Side-chain recognition between a nanobody and a viral glutaredoxin domain

The starting design was a 112-residue nanobody set against a glutaredoxin domain-containing protein from a viral metagenome. Every structure and binding prediction described here came from computation, with nothing measured. Residues are numbered sequentially along each chain, without an antibody numbering scheme.

Target: MDYLQPMDGIYTIYTRSGCSYCKMVMELLKHENPAVDEVCCDEYIAHSKPQFFQFIKQIAGKEHKTFPVVFLDREFIGGYTETKAFLEYLDTLPKS

Starting design: EVQLVESGGGLVQAGGSLRLSCVASGIILRGRDLAWYRQPPGNERDWVATILLAVTRYADSVKGRFTVSRDNAKNTLYLQMNSLEPEDTATYYCWDFESGIWGQGTLVTVSS

Co-folded model of the target and the binder:
């Protein structure tokens, strides 16, 4: 199974149908810069859920078995909670 | 072991451009929260720009004129400074939030 990779310079979000936190993270990021690329993983999961999460473990460098899976600039951020915390951290950085 | 070394400063006429470099050793810059600060003569250090992954932020005084970037292959942070003005005269420092390490600074002098 060939999985779409995270992209440079943008958010890449792996989602599945029926995932409430996926909808929440997409809403959280919809007005953010840089842009967001959503990868719907329904076919990946239907083929093999264990194989898909082994792929995630390899590219994230740690085990993460829930949706959403969020990357920025090819670096693993986490799920919804970690993405929200990351944006909150960005708000603490100097603005002017 | 962790060191940040700035370079690229110098004397430049108003309206000119310079690119500052900050080479890191002992840490890998990819994915780190990094910043440029500057200290005008006789003043406090002021924040200039921040880069974290693909997210960049700029002080209002430099927005549109300065660009922060990172070359992961060279483990180097850059500050491209265009349309320089005399008020940009300062010693410029790179900074790594996680380690709390400053570089030694590089002086930029902008003449009118």
């Amino acid at each position: 199974m060939d999985y779409l990779q995270p992209m440079d310079g943008i958010y890449t979000i792996y989602t599945r149908s029926g995932c409430s936190y996926c909808k929440m993270v997409m809403e959280l990021l919809k007005h953010e810069n840089p842009a967001v690329d959503e990868v719907c993983c329904d076919e990946y999961i239907a083929h093999s859920k264990p194989q898909f999460f082994q792929f995630i473990k390899q590219i994230a460098g740690k085990e993460h078995k829930t949706f959403p899976v969020v990357f920025l600039d090819r670096e693993f951020i986490g799920g919804y909670t970690e993405t929200k915390a990351f944006l909150e951290y960005l708000d603490t950085l100097p603005k002017s | 072991e962790v060191q940040l070394v700035e370079s690229g400063g110098g004397l430049v006429q108003a309206g000119g451009s310079l690119r500052l470099s900050c080479v890191a050793s002992g840490i890998i810059l990819r994915g780190r929260d990094l910043a440029w600060y500057r200290q005008p003569p006789g003043n406090e250090r002021d924040w200039v720009a921040t880069i974290l992954l693909a997210v960049t932020r700029y002080a209002d005084s430099v927005k549109g004129r300065f660009t922060v970037s990172r070359d992961n292959a060279k483990n180097t942070l850059y500050l491209q400074m265009n349309s320089l003005e005399p008020e940009d005269t300062a010693t410029y420092y790179c900074w790594d939030f996680e380690s709390g390490i400053w570089g030694q600074g590089t002086l930029v002098t902008v003449s009118s």

The nanobody's CDR2 loop lay across a largely nonpolar surface, its Leu52, Leu53 and Val55 together covering the target's strand residues Leu72 and Glu75 and helix residues Phe86, Tyr89 and Leu90. Ala54, in the same loop, met target Gly9 and Asp73, and Arg57 hydrogen-bonded to the backbone of target Leu90. From CDR1, Arg30 formed a salt bridge with target Glu75, and Asp33 a hydrogen bond with target Tyr89. In the framework, Arg70 paired with target Asp73, while Trp47 and Asp60 lay along the target's tail, Pro94 to Ser96. Each step changed the nanobody and was compared with the baseline, the best design up to that point.

Step 1. With Asp33→Glu + Val55→Ile, predicted affinity rose. Glu33 in CDR1 kept the hydrogen bond and packing that aspartate had made with target Tyr89. In CDR2, valine had reached only target Leu90, whereas isoleucine, one carbon larger, also met Pro34 and Leu72. Fuller coverage of this nonpolar patch may have outweighed the loss of the binder's Arg57 hydrogen bond, although the paired changes could not be credited separately. Both entered the baseline.

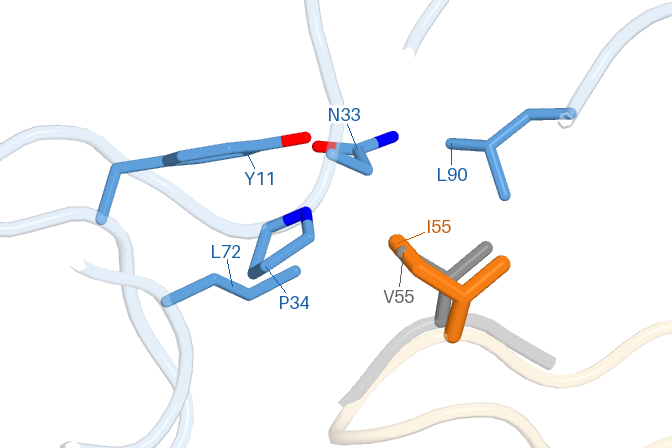
Val55→Ile near target Pro34, Leu72 and Leu90, with the old side chain in gray, the new one in orange and target residues in blue. Here and below, any dashes link polar atoms that lie close in one sampled model; the description keeps to bonds found in a majority of the models.

Step 2. Leu53→Ile left predicted binding essentially unchanged. Either isomer at this CDR2 position rested against target Leu72, Glu75 and Phe86, suggesting some tolerance for where the chain branched. Nearby, binder Ala54 gained contact with target Leu72, while binder Arg70 lost its salt bridge to Asp73. The baseline kept leucine.

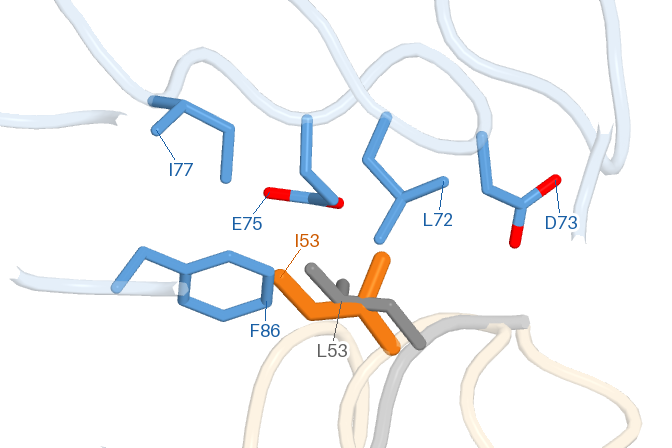
Leu53→Ile among target Leu72, Glu75 and Phe86.

Step 3. Thr50→Asp made a far poorer predicted binder and was discarded. The CDR2 threonine had only grazed target Leu93, and the variant could not be placed reliably on the target. A carboxylate is costly to strip of water, and a neighboring leucine offers nothing in return, which may explain the loss.

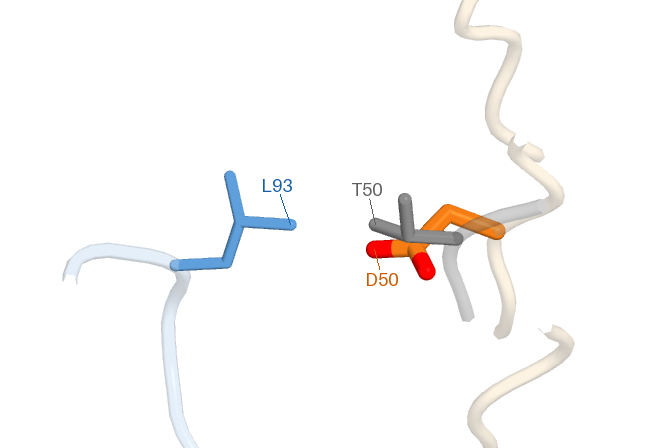
Thr50→Asp beside target Leu93.

Step 4. Computed binding went down sharply with Arg57→Trp. In the baseline, this CDR2 arginine lightly brushed target Leu90, Leu93 and Pro94. Those nonpolar neighbors might seem to suit tryptophan, yet no dependable binding arrangement emerged. Perhaps a broad, rigid ring could not fit where a slender, flexible chain had lain. Arginine stayed.

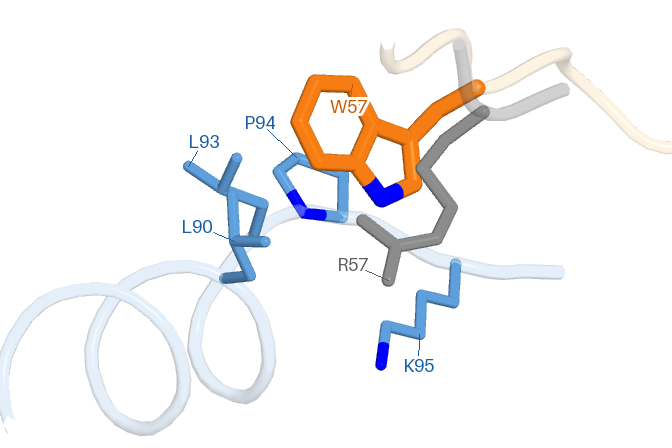
Arg57→Trp near target Leu90, Leu93 and Pro94.

Step 5. Ile55→Leu greatly reduced predicted binding and was rejected. Isoleucine had nestled against target Pro34, Leu72 and Leu90, but with leucine the position of the whole nanobody became uncertain. Since the isomers are alike in size and hydrophobicity, shape was the likely cause: isoleucine branches at the beta carbon, next to the backbone, and leucine one carbon farther out.

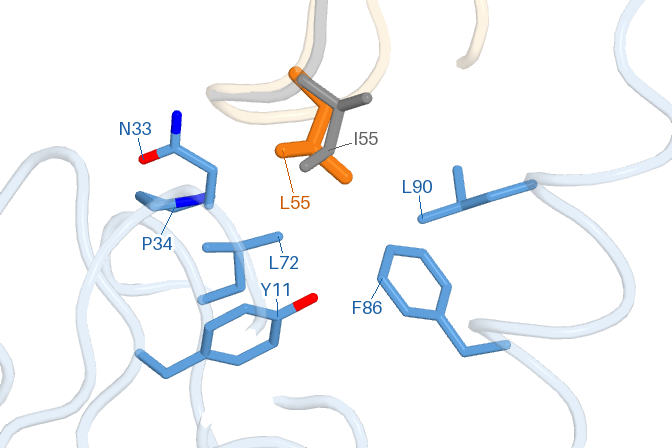
Ile55→Leu near target Pro34, Leu72, Phe86 and Leu90.

Step 6. Under Leu53→Ile + Ile55→Val, predicted affinity fell steeply. Ile53 kept leucine's partners and added target Asp73, and binder Ala54 again reached Leu72. Val55, however, held only target Leu90, giving up Pro34 and Leu72. Because Leu53→Ile alone had been neutral, suspicion fell on the shorter side chain at 55. Neither change was kept.

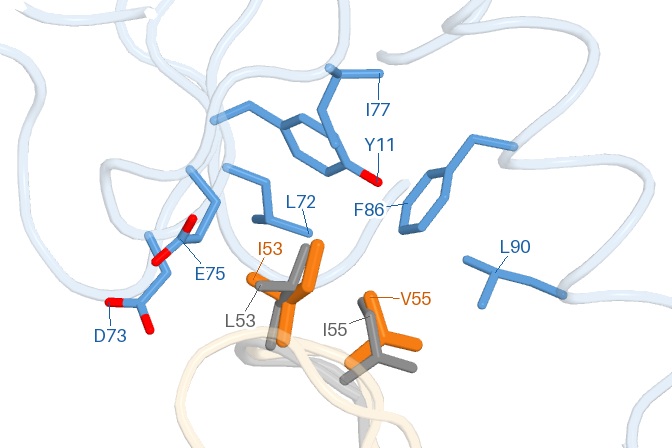
Leu53→Ile + Ile55→Val against target Leu72, Asp73, Glu75, Phe86 and Leu90.

Step 7. Phe97→Asn improved predicted binding and joined the baseline. This CDR3 position sat at the fringe of the interface, where both side chains made only glancing contact with target Tyr89. Elsewhere, binder Ile55 lost touch with target Pro34. The contacts did not explain the gain, though a small polar residue may suit a position where a phenyl ring finds little of the target to cover.

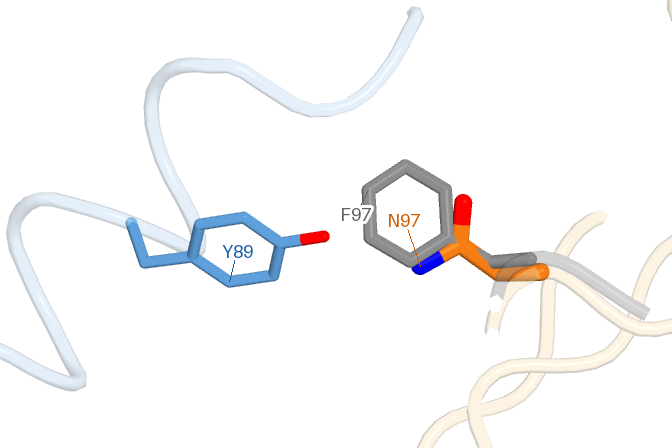
Phe97→Asn beside target Tyr89.

Step 8. The variant carrying Ile55→Leu + Asn97→Ala was a much poorer predicted binder, and the baseline stood. Ala97 lost asparagine's faint contact with target Tyr89. Leu55 touched target Pro34 and Phe86 in addition to isoleucine's partners, Leu72 and Leu90. The changes were not separated here, but leucine had already fared badly alone, suggesting that its wider reach did not amount to a better fit.

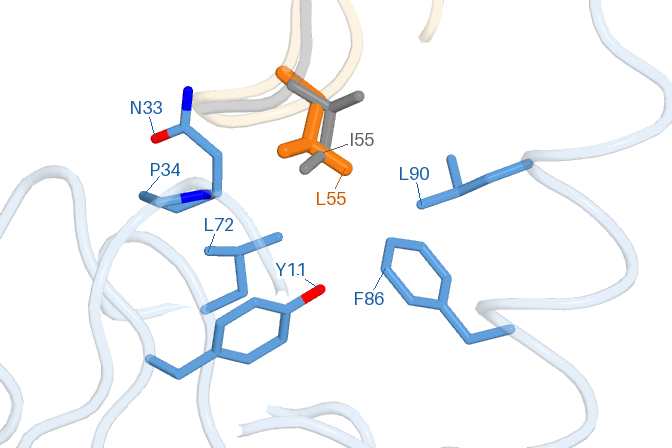
Ile55→Leu among target Pro34, Leu72, Phe86 and Leu90.

Step 9. Predicted affinity fell with Glu33→Met. Methionine spread over target Tyr89, Leu90 and Leu93 but gave up glutamate's hydrogen bond to Tyr89. The surroundings shifted too: binder Arg30 paired with target Asp73, binder Tyr37 hydrogen-bonded to the backbone of Pro94, and binder Leu52 reached Leu90, while binder Trp47 slipped off Pro94. These gains apparently did not repay the losses, of which the bond to the tyrosine was the most direct. Glutamate was retained.

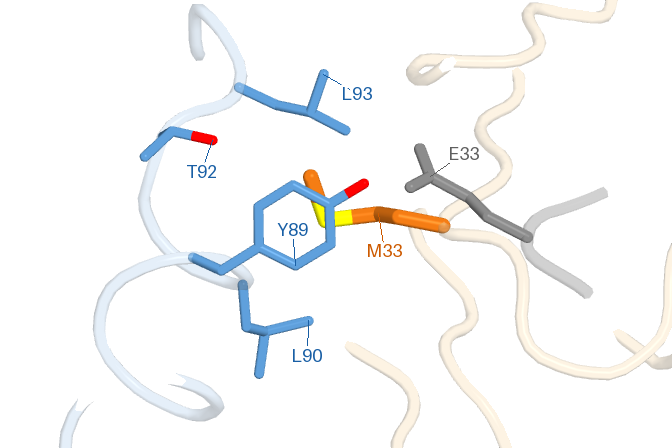
Glu33→Met near target Tyr89, Leu90 and Leu93.

Step 10. Arg30→Phe + Arg57→Tyr sent computed binding far down, and both were dropped. In the baseline, Arg30 had skimmed target Glu75, and Arg57 had skimmed Leu90, Leu93 and Pro94. The variant found no well-defined placement. It had lost a positive charge beside an acidic patch and again carried a ring at 57, and either could have been responsible.

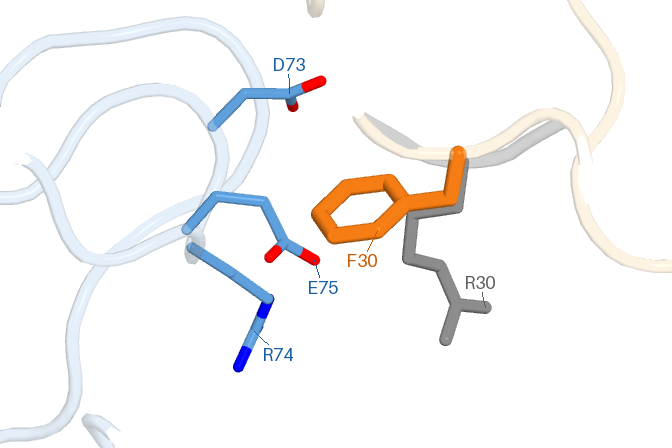
Arg30→Phe near target Asp73, Arg74 and Glu75, with the variant laid onto the earlier design's pose.

Step 11. After Leu52→Glu, predicted binding was severely reduced. The CDR2 leucine had leaned on the aromatic side chains of target Phe86 and Tyr89, and without it the complex could not be modelled with confidence. Glutamate presumably both removed hydrophobic packing and brought an unpaired charge to the helix face. Leucine remained.

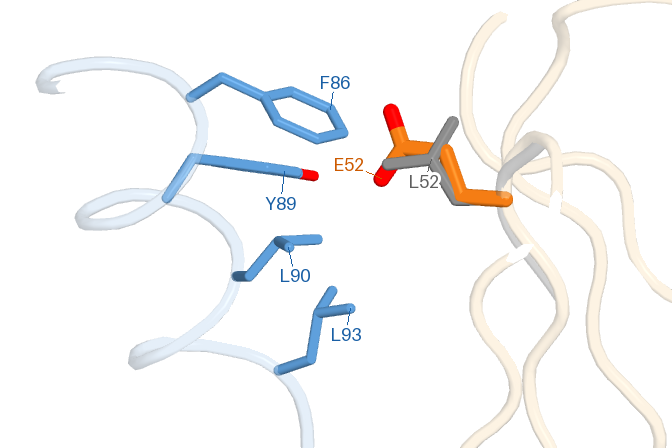
Leu52→Glu near target Phe86, Tyr89, Leu90 and Leu93, with the variant laid onto the earlier design's pose.

Step 12. Ile55→Val, made alone, caused a large fall in predicted affinity and was not adopted. Valine kept target Leu90 but no longer reached Leu72. Binder Trp47 and Ala54 lost contact with target Lys95 and Asp73 respectively, while binder Arg30 gained a salt bridge to Asp73, and binder Glu33 and Thr50 settled against Leu93. This isolated the value of isoleucine, which seemed to combine beta branching, absent in leucine, with a length that valine lacked.

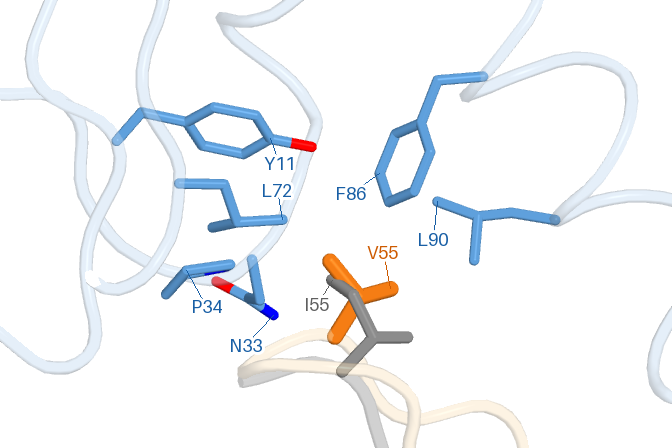
Ile55→Val near target Leu72 and Leu90.

Step 13. Leu52→Pro gave a far weaker predicted binder, so the baseline was unaltered. Leucine's contacts with target Phe86 and Tyr89 gave way to a complex with no trustworthy geometry. Proline is nonpolar, but it reaches less far and restricts the backbone, so it may have distorted CDR2 as well as uncovering the aromatic rings.

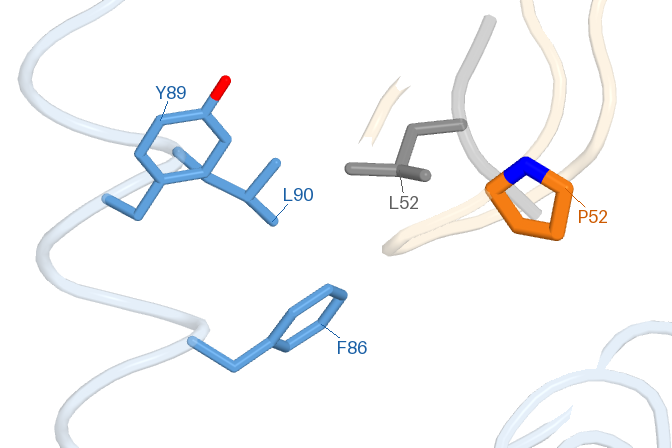
Leu52→Pro beside target Phe86, Tyr89 and Leu90.

Step 14. Computed binding went up with Gly31→Ala, which was carried forward. The CDR1 glycine had made no lasting contact, whereas alanine's methyl group rested against target Glu75. Binder Glu33 also reached target Leu93, although binder Leu53 drew away from Phe86. The methyl plausibly filled a small gap, and replacing glycine may also have steadied the loop.

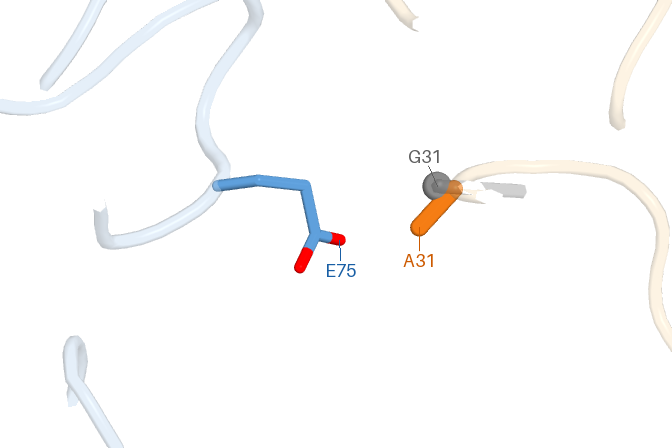
Gly31→Ala beside target Glu75.

Step 15. With Thr50→Val + Ala54→Ser, predicted binding was heavily reduced, and the pair was set aside. Valine met target Leu93 just as threonine had. Alanine had fitted closely against target Gly9 and Asp73, but serine only hovered near these and Pro34 and Leu72. A new salt bridge from binder Arg30 to target Asp8 did not compensate. The added hydroxyl at 54 may have loosened a snug site, though removing the one at 50 could equally have mattered.

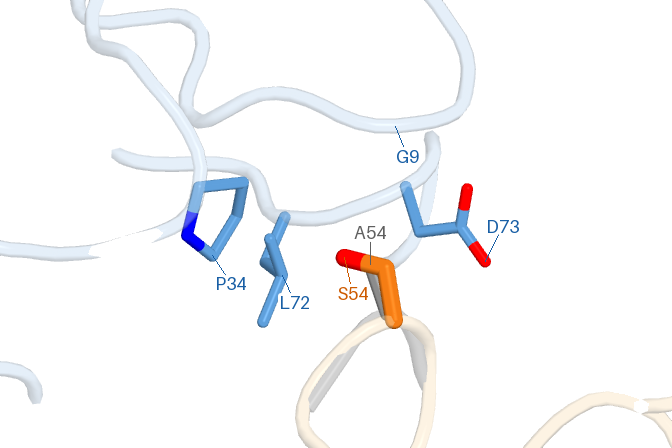
Ala54→Ser near target Gly9, Pro34, Leu72 and Asp73.

Step 16. Predicted affinity dropped a long way with Arg30→Asp + Leu52→Ile. Arginine had lain against target Glu75, forming a salt bridge with it and a hydrogen bond to the backbone of Asp73. Aspartate instead put a negative charge close to Glu75. Ile52 made only loose contact with target Phe86, Tyr89, Leu90 and Leu93, where leucine had sat firmly on the aromatic pair, and binder Glu33 lost Leu93. Repulsion and slack packing were both credible causes, and neither change was retained.

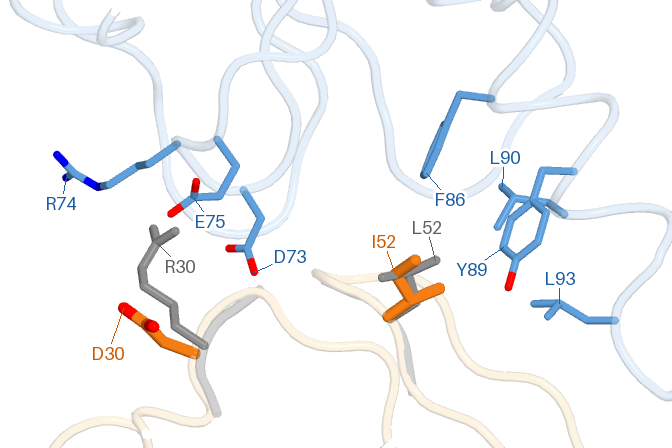
Arg30→Asp + Leu52→Ile near target Asp73, Glu75, Phe86 and Tyr89.

Step 17. Leu53→Arg produced a much poorer predicted binder, leaving the baseline in place. Arginine kept leucine's contacts with target Leu72 and Glu75, added Phe86, and hydrogen-bonded to the backbone of Glu75 and Phe76. Meanwhile binder Arg30 lost its bond to the backbone of target Asp73, and binder Glu33 lost Leu93. Since isoleucine had been tolerated here, the cost probably came from fitting a long, charged side chain into a partly nonpolar site and disturbing its neighbors.

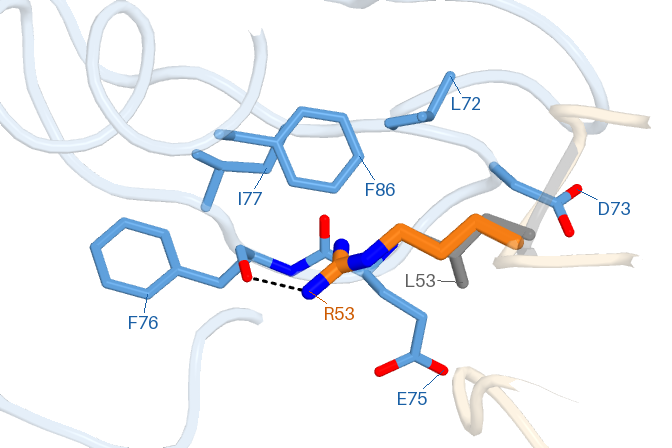
Leu53→Arg among target Leu72, Glu75, Phe76 and Phe86.

The best design overall was the baseline reached in step 14, carrying Gly31→Ala + Asp33→Glu + Val55→Ile + Phe97→Asn. Its predicted binding was far better than that of the start, and its interface was modelled with confidence.

Final design: EVQLVESGGGLVQAGGSLRLSCVASGIILRARELAWYRQPPGNERDWVATILLAITRYADSVKGRFTVSRDNAKNTLYLQMNSLEPEDTATYYCWDNESGIWGQGTLVTVSS

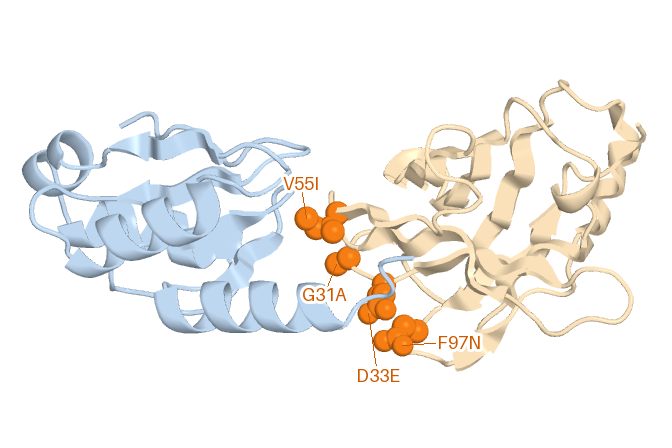
The whole final complex, with the target in pale blue, the binder in pale orange and the side chains that differ from the start as orange spheres.

For this target, the predictions favored a closely fitted aliphatic core in CDR2: isoleucine at 55 spanning target Leu72 and Leu90, leucine at 52 against Phe86 and Tyr89, and leucine or isoleucine at 53 beside Leu72 and Glu75. Around that core they favored a hydrogen-bonding carboxylate at binder position 33 for target Tyr89, alanine at 31 against Glu75, and asparagine over phenylalanine at the peripheral 97. The best design also kept Thr50, Ala54 and Arg57, with its Arg30 and Arg70 facing the target's acidic Glu75 and Asp73, and its Trp47 and Asp60 along the tail. Support for Arg30 and Ala54 came only from paired changes, and the framework positions were never varied.

The predictions disfavored acidic residues at binder positions 50 and 52, arginine at 53, proline at 52, leucine or valine at 55, methionine at 33 and tryptophan at 57. An acid at 30 and tyrosine at 57 were also suspect, though neither was tested alone. Added contacts were an unreliable guide, and the predictions favored side chains whose shape and polarity matched their site.